The target was a lipoyl-binding domain-containing protein from Bacillaceae: MTKLELITQEWMSQEIVTSPLYGTIEEVLIGTNQRVDEWEPLFIIKNLNGTFQQITVGISGILSKLNVSKNDQITPGFVMAHIIPDK

The starting antibody Fv, with heavy (HC) and light (LC) chains each numbered sequentially: VH: QVQLVQSGGGLVQPGGSLRVSCAASGFTLSYYYMDWVRQAPGKGFEWVGRSEYESGEYTTEYAASVRGRFTISRHTSEDLLYLELNTVKTEDTAVYFCARGLSSKRGDELIPGSLNIWGQGTMVTVSS VL: DIQMTQSPSSVSASVGDRVIITCRASQGISNYLAWYQQKPGRAPRLLIYDASKLKSGVPSRFSGRGSGTEFTLTINSLQPEDFATYYCQQYDSDPWTFGGGTKVEIK

Backbone model:
Amino acid sequence: MTKLELITQEWMSQEIVTSPLYGTIEEVLIGTNQRVDEWEPLFIIKNLNGTFQQITVGISGILSKLNVSKNDQITPGFVMAHIIPDK
Amino acid sequence: QVQLVQSGGGLVQPGGSLRVSCAASGFTLSYYYMDWVRQAPGKGFEWVGRSEYESGEYTTEYAASVRGRFTISRHTSEDLLYLELNTVKTEDTAVYFCARGLSSKRGDELIPGSLNIWGQGTMVTVSS
Amino acid sequence: DIQMTQSPSSVSASVGDRVIITCRASQGISNYLAWYQQKPGRAPRLLIYDASKLKSGVPSRFSGRGSGTEFTLTINSLQPEDFATYYCQQYDSDPWTFGGGTKVEIK
Repeated sequence: MTKLELITQEWMSQEIVTSPLYGTIEEVLIGTNQRVDEWEPLFIIKNLNGTFQQITVGISGILSKLNVSKNDQITPGFVMAHIIPDK
Repeated sequence: QVQLVQSGGGLVQPGGSLRVSCAASGFTLSYYYMDWVRQAPGKGFEWVGRSEYESGEYTTEYAASVRGRFTISRHTSEDLLYLELNTVKTEDTAVYFCARGLSSKRGDELIPGSLNIWGQGTMVTVSS
Repeated sequence: DIQMTQSPSSVSASVGDRVIITCRASQGISNYLAWYQQKPGRAPRLLIYDASKLKSGVPSRFSGRGSGTEFTLTINSLQPEDFATYYCQQYDSDPWTFGGGTKVEIK
């Protein structure tokens, strides 16, 4: 059994969360209208070389739109989610 | 609704064993820092330990007062966190809280941070 | 271990008062400090993290300041629901440690 190795990808404070890489959505950890805390894990992405990356954001707010599901293919710059930031 | 629901606890004799459980609801436990903190009756808080995900594995850290006697473990597919109390002493009498930690940033790294989601607490009484 | 010293241990106050609670660390902890509110028989509630950041859903009358070794929690206009015990906690290094608490009571 291969253990999941995570390389955390930080997303800066923005209303739009985009993919930093080519890969496949392995897990979606957040739902529409759910509260997002600062540095909360949002997605697990399996990149092309088979390693896994955790996507986090440096803001808190409400996830207003979710554009991806498990097993979706993604490319750099693909908009995965929208967040309405606090303040 | 994100919450932690605790179960277990109760009365145990010195030298005995007990397990406290903590169930995550509304989130996937696997990728979060999880802590145990206790509060003796009428007193402040003592951190008990932490379970964290690091480099493909779960690791644990314990306060010196419980190291070697208590065990933190996870059943991640069921979103459960456990605290096993072994070889208990009367000074282990407390309300035990599980908590989900935020991450904090230190330089380019994320580290365990403050405790933002708390379970309701479970009383453990160690008495003859 | 980092010792956290809170003062005062209790304060008597009226609704509308400004209350200031101080927490001192025995060594520098940067901004890795949280403030919690606890009511009897309840779990604590996170108010402030990273010394000065307000947790979402916490009223803006709460604020935190400080870095290094000296930190304050301020309640700018005390409300009836704010009568509780307040704790600081450092998360700069293991073992994590808490202040002894400050009980805010009705005058």

Every structure and binding outcome here came from a model, and none was measured.

## Variant 1: HC Y31N

We began in CDR-H1, where HC Y31 lay against target L4, E27, L29, P41 and I44. In the prediction, HC Y31N appeared to impair binding severely. The model could not place this variant reliably, but a small amide was probably a poor replacement for a ring on that largely hydrophobic patch.

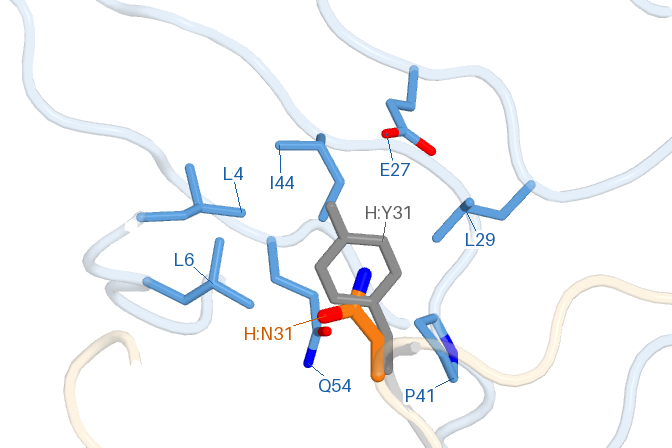
HC Y31N laid onto the earlier pose, with the old side chain gray, the new one orange, and target residues including L29, P41 and I44 blue. Each close-up shows one of several predicted models, with close polar atoms joined by dashes; the description keeps to bonds found in a majority of the models.

## Variant 2: HC Y32P

Next door, HC Y32 hydrogen-bonded to target E40 and touched P41. Computed against the incumbent, still the starting design, HC Y32P was negative for binding. Proline met target L29 and P41, but the pose shifted and HC R100 lost its salt bridge to target D37. Proline's rigid backbone may have disturbed the loop.

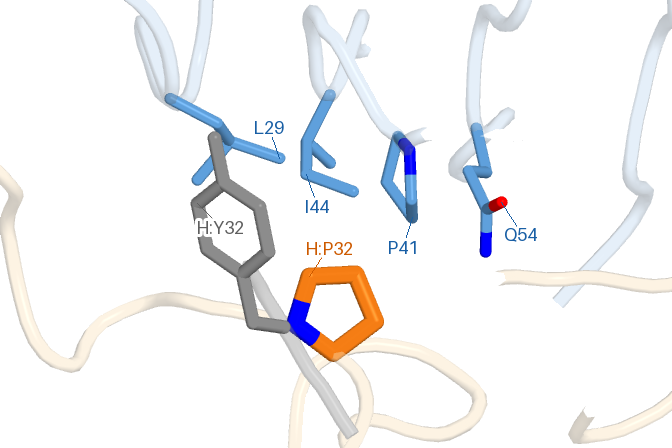
HC Y32P near target L29, P41 and I44, with the old binder laid onto the new pose.

## Variant 3: HC Y32R

The same tyrosine, beside target E40 and P41, then became arginine. Following HC Y32R, the complex showed improved predicted binding, and this became the incumbent. Arginine formed a salt bridge with target E40 and a hydrogen bond to the L29 backbone, suggesting that a long, positive side chain suited this acidic spot.

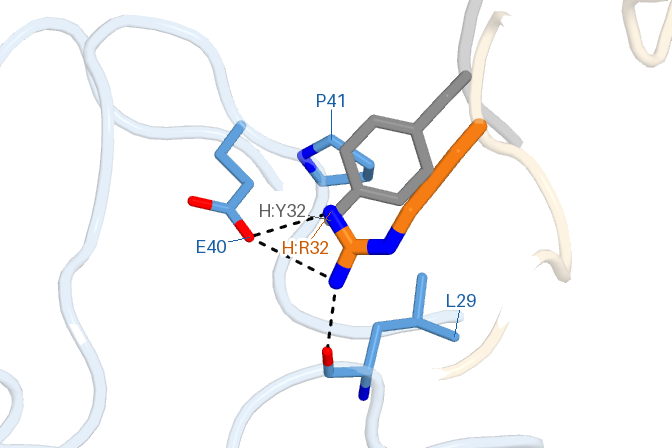
HC Y32R with target L29, E40 and P41.

## Variant 4: HC L110F

In CDR-H3, HC L110 rested on target K3, W39 and T56. HC L110F appeared to have little effect on modelled binding and was not kept. Phenylalanine touched the same residues, while target K3 traded its hydrogen bond from HC Y33 to HC S103. Either hydrophobic side chain seemed adequate.

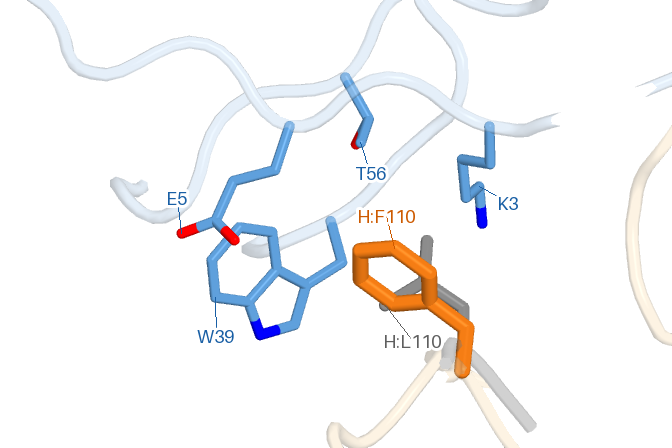
HC L110F with target K3, W39 and T56.

## Variant 5: HC Y53L/LC S56A

HC Y53, in CDR-H2, touched target M1, and LC S56, in CDR-L2, hydrogen-bonded to target R35. The computed outcome for HC Y53L/LC S56A was about flat, so the incumbent stayed. Leucine made no lasting contact, and alanine touched target R35 without the bond. Contacts with target K3 and E5 also disappeared, leaving the tolerance unexplained.

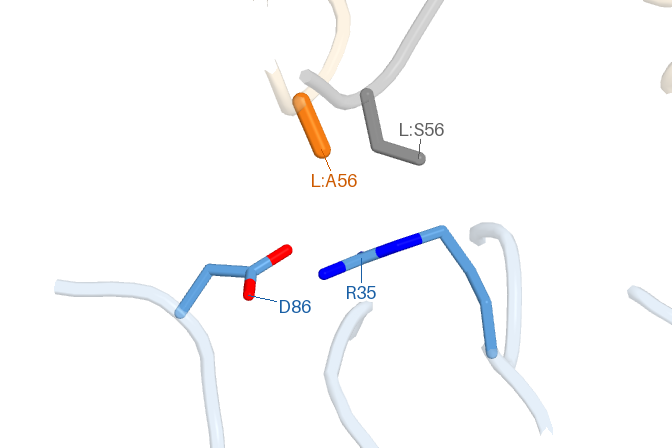
LC S56A with target R35 and D86.

## Variant 6: HC R100N

HC R100, in CDR-H3, formed a salt bridge with target D37. Following HC R100N, predicted binding was impaired. Asparagine found no steady partner, and the HC G26 backbone lost its bond to target Q34. The position probably needed reach and positive charge.

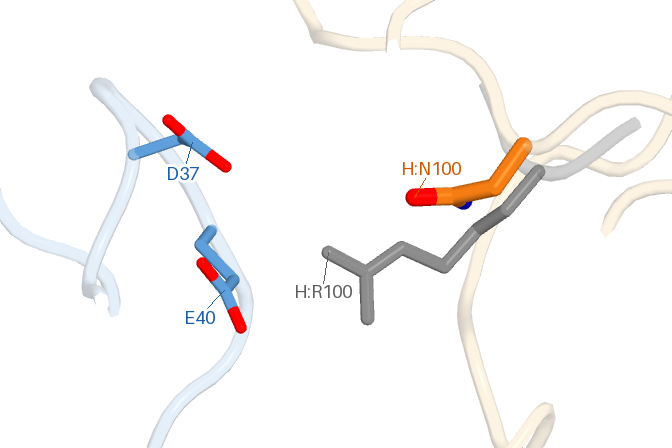
HC R100N with target D37 and E40.

## Variant 7: HC N116D

HC N116, also in CDR-H3, hydrogen-bonded to target D37. HC N116D appeared to weaken modelled binding greatly. The shape barely changed, but an amide able to donate a hydrogen bond became a carboxylate beside another carboxylate, making repulsion the likely cause.

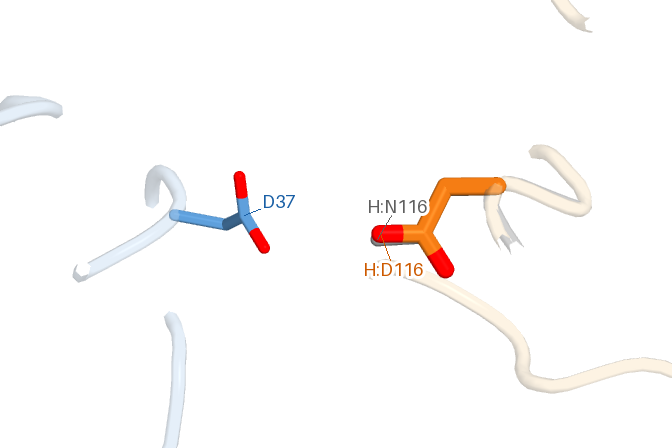
HC N116D beside target D37, with the old binder laid onto the new pose.

## Variant 8: HC G26S/K105S

In CDR-H1, the HC G26 backbone bonded to target Q34; in CDR-H3, HC K105 paired with target E5 and lay on W39. Computed against the incumbent, HC G26S/K105S was strongly negative for binding. No trustworthy arrangement emerged. Losing glycine's flexibility, lysine's charge or both could have been responsible.

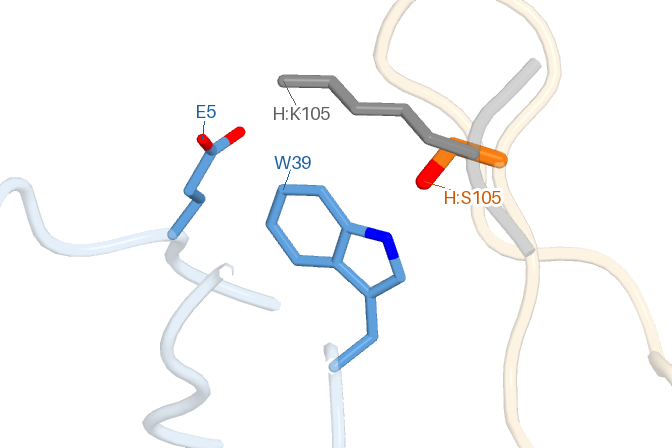
HC K105S laid onto the earlier pose, near target E5 and W39.

## Variant 9: HC Y33F

HC Y33, in CDR-H1, hydrogen-bonded to target K3. Following HC Y33F, the complex showed weaker predicted binding. Without its hydroxyl, the ring had no stable contact. That offered only a partial explanation, since variants 4 and 5 had lost the same bond without evident cost.

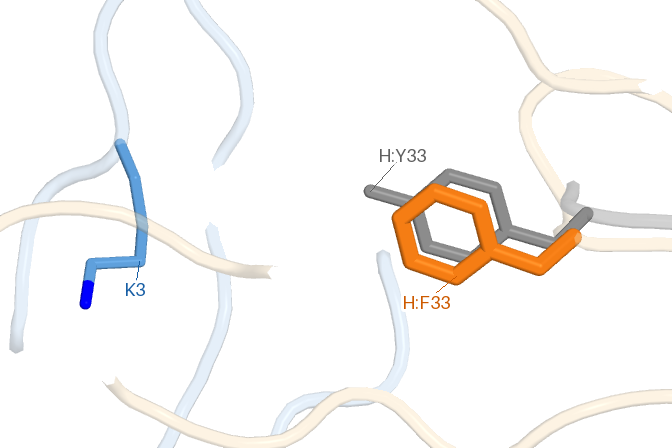
HC Y33F with target K3.

## Variant 10: HC L102F/S103R

In CDR-H3, HC L102 leaned on target D37, while HC S103 grazed target E38 and W39. HC L102F/S103R appeared to impair computed binding badly. Phenylalanine stayed on target D37 and arginine reached W39, P41 and Q54, but contacts with target K3 and the L29 backbone were lost. The combined bulk may have displaced better interactions.

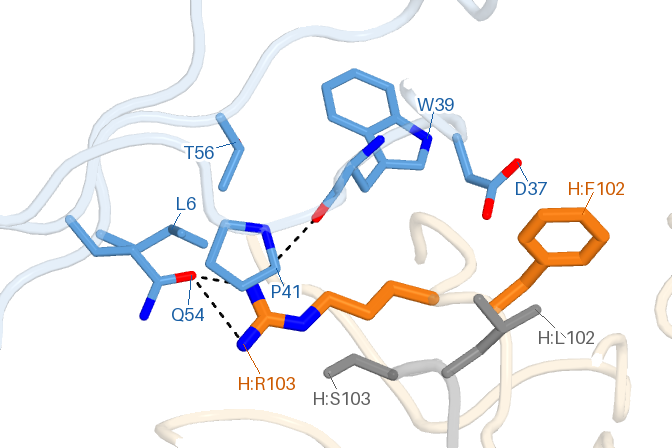
HC L102F/S103R with target D37, W39, P41 and Q54.

## Variant 11: HC L110F/LC S56H

This pair revisited HC L110, on target K3, W39 and T56, and LC S56, bonded to target R35. The computed outcome for HC L110F/LC S56H was positive for binding, and both substitutions joined the incumbent.

Phenylalanine kept leucine's partners, while histidine touched and hydrogen-bonded to both target R35 and D86. Elsewhere, HC Y31 gained a bond to target E27, and LC K55 lost its bridge to target D37. Because HC L110F alone had been neutral, histidine's longer polar reach probably made the difference, alone or with the phenylalanine.

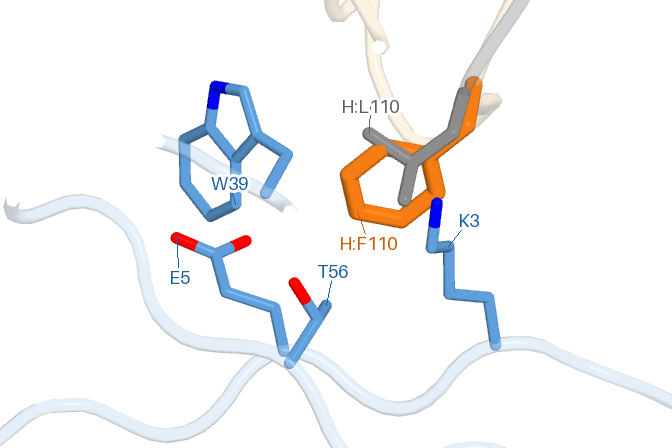
HC L110F with target K3, E5, W39 and T56.

## Variant 12: HC S103E/N116R

HC S103 now bonded to target K3 and touched W39, while HC N116 still bonded to target D37. Following HC S103E/N116R, modelled binding declined. Each new residue formed a salt bridge with the old hydrogen-bond partner, but glutamate left target W39 and arginine sat near positive target R35. Those costs may have outweighed the bridges.

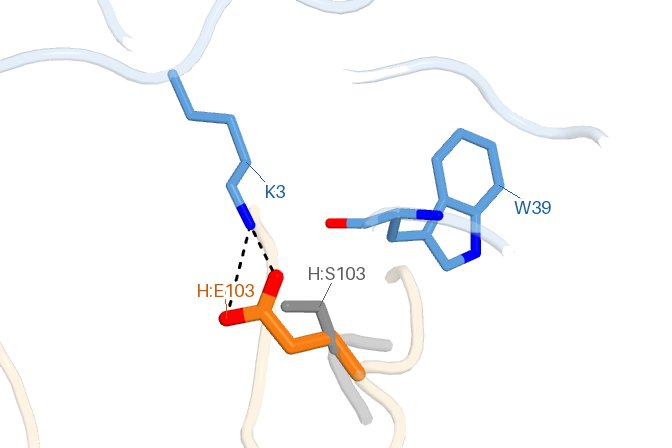
HC S103E with target K3 and W39.

## Variant 13: HC K105F/LC H56W

HC K105 paired with target E5 and touched W39; LC H56 bonded to target R35 and D86. HC K105F/LC H56W appeared to reduce predicted binding sharply. Both rings touched those charged partners, but the salt bridge and hydrogen bonds were gone, suggesting that aromatic bulk served them poorly.

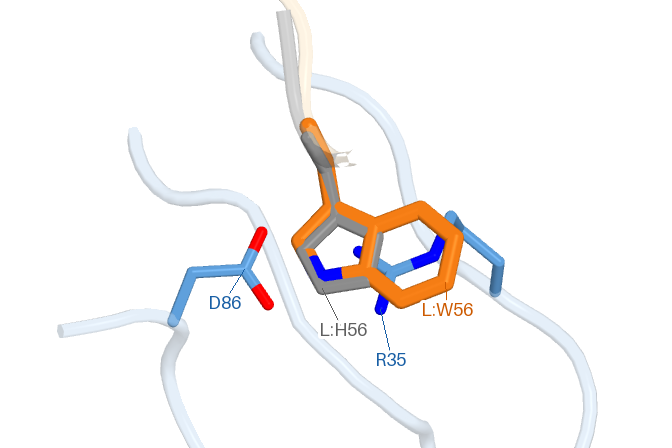
LC H56W with target R35 and D86.

## Variant 14: HC R100K/L115F

In this incumbent, HC R100 bridged target D37 and E40, while HC L115, also in CDR-H3, had no regular target contact. Computed against it, HC R100K/L115F was positive for binding, and both substitutions were carried forward.

Lysine kept only the bridge to target E40, and phenylalanine still lacked a steady partner. New hydrogen bonds joined HC S103 to target E40 and HC R32 to the target P41 backbone. The loops may have settled more favorably, though neither substitution could be credited alone.

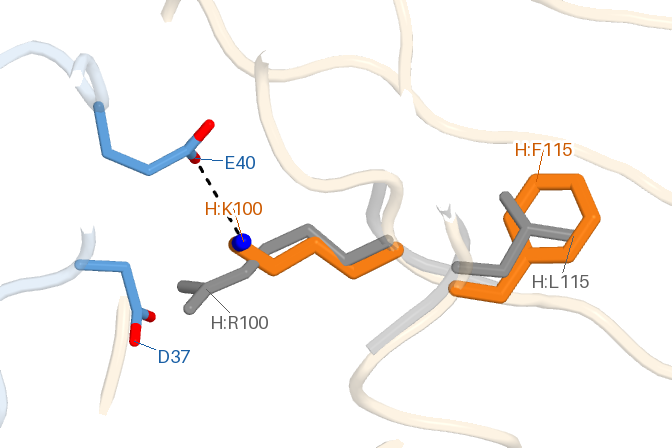
HC R100K/L115F with target D37 and E40.

## Variant 15: HC G56L/F110S

HC G56, in CDR-H2, brushed target M1, and HC F110 covered target K3 and W39. Following HC G56L/F110S, the complex showed much weaker predicted binding. Leucine only skimmed target M1 and F52; serine bonded to target K3 but lost W39. Lost hydrophobic packing was a plausible cause, though replacing glycine could also have strained CDR-H2.

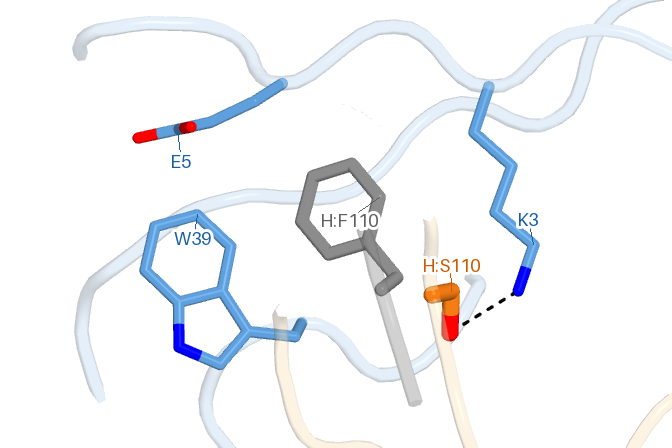
HC F110S with target K3, E5 and W39.

## Variant 16: HC R32S/LC H56Y

HC R32 held target E40 and the L29 and P41 backbones; LC H56 bonded to target R35 and touched D86. HC R32S/LC H56Y appeared to impair modelled binding severely. Serine kept none of arginine's contacts, and tyrosine lay on target R35 and D86 without hydrogen bonding. Polar losses at either site could have contributed.

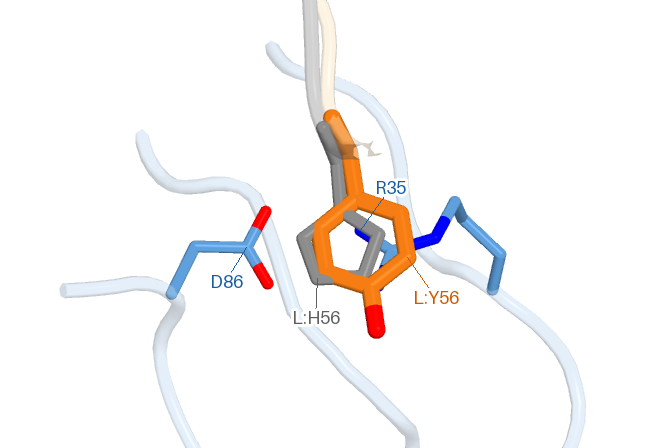
LC H56Y with target R35 and D86.

## Variant 17: HC S55E

HC S55, in CDR-H2, scarcely reached target M1. Computed against the incumbent, HC S55E was essentially flat for binding and was not adopted. Glutamate made the same glancing contact, so the position was probably too peripheral for the charge to matter.

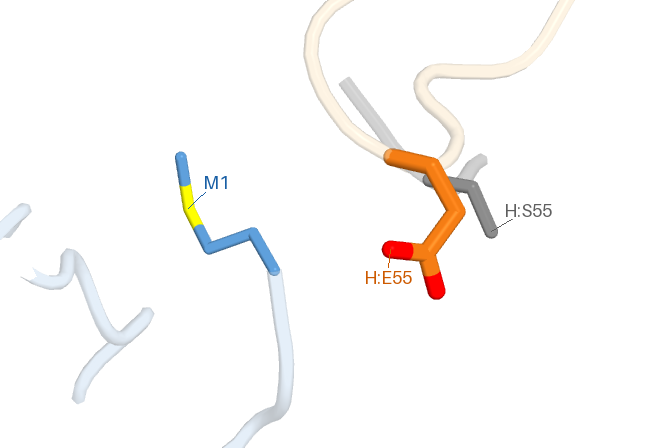
HC S55E with target M1.

## Variant 18: HC Y31F/Y33S

HC Y31 lay across target M1, E27, L29 and I44 and bonded to E27, while HC Y33 now only grazed target K3. Following HC Y31F/Y33S, predicted binding fell steeply. Phenylalanine kept the hydrophobic contacts but lost target E27, and serine made no consistent contact. The missing hydroxyl at HC 31 may have mattered, as may the missing ring at HC 33.

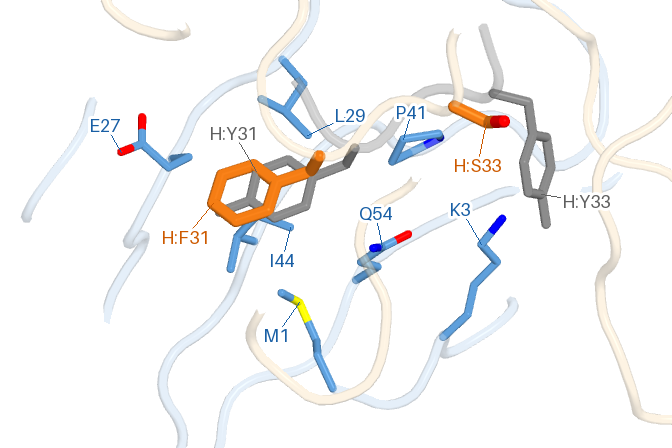
HC Y31F/Y33S with target M1, K3, E27, L29 and I44.

## What the predictions favored

The best design was variant 14, carrying HC Y32R/R100K/L110F/L115F and LC S56H. It was predicted to bind far better than the start, with a confidently modelled interface.

Its sequence: VH: QVQLVQSGGGLVQPGGSLRVSCAASGFTLSYRYMDWVRQAPGKGFEWVGRSEYESGEYTTEYAASVRGRFTISRHTSEDLLYLELNTVKTEDTAVYFCAKGLSSKRGDEFIPGSFNIWGQGTMVTVSS VL: DIQMTQSPSSVSASVGDRVIITCRASQGISNYLAWYQQKPGRAPRLLIYDASKLKHGVPSRFSGRGSGTEFTLTINSLQPEDFATYYCQQYDSDPWTFGGGTKVEIK

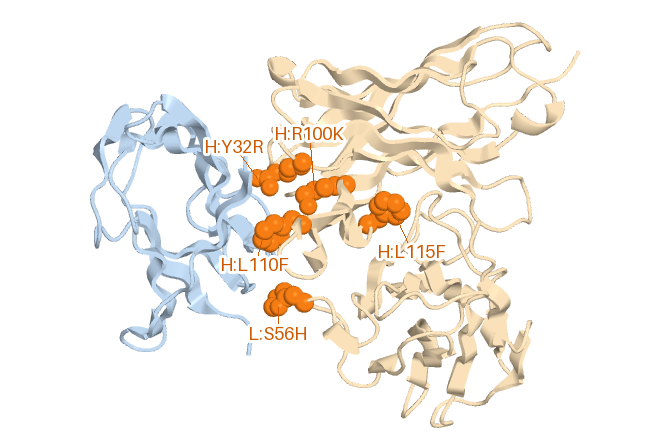
The whole final complex, with the target pale blue, the binder pale orange and side chains that differ from the start as orange spheres.

So what did this target want? The predictions favored long, positive side chains at HC 32 and HC 100, facing acidic target E40, and a neutral amide at HC 116 beside target D37. They favored tyrosine at HC 31, with a ring for target L29 and I44 and a hydroxyl for E27, and a sizeable hydrophobic residue at HC 110 against target W39. Paired substitutions, less conclusively, supported histidine at LC 56 by target R35 and D86, a small polar residue at HC 103, and lysine at HC 105 opposite target E5. HC 53 and HC 55 tolerated the changes tried.

The predictions disfavored negative charge beside target D37, proline at HC 32, replacing HC Y33, and shortening the side chains that carried the interface. Larger rings at LC 56 appeared only in losing pairs. Extra bulk or salt bridges were no guarantee of better modelled binding when neighboring contacts were lost or like charges came together.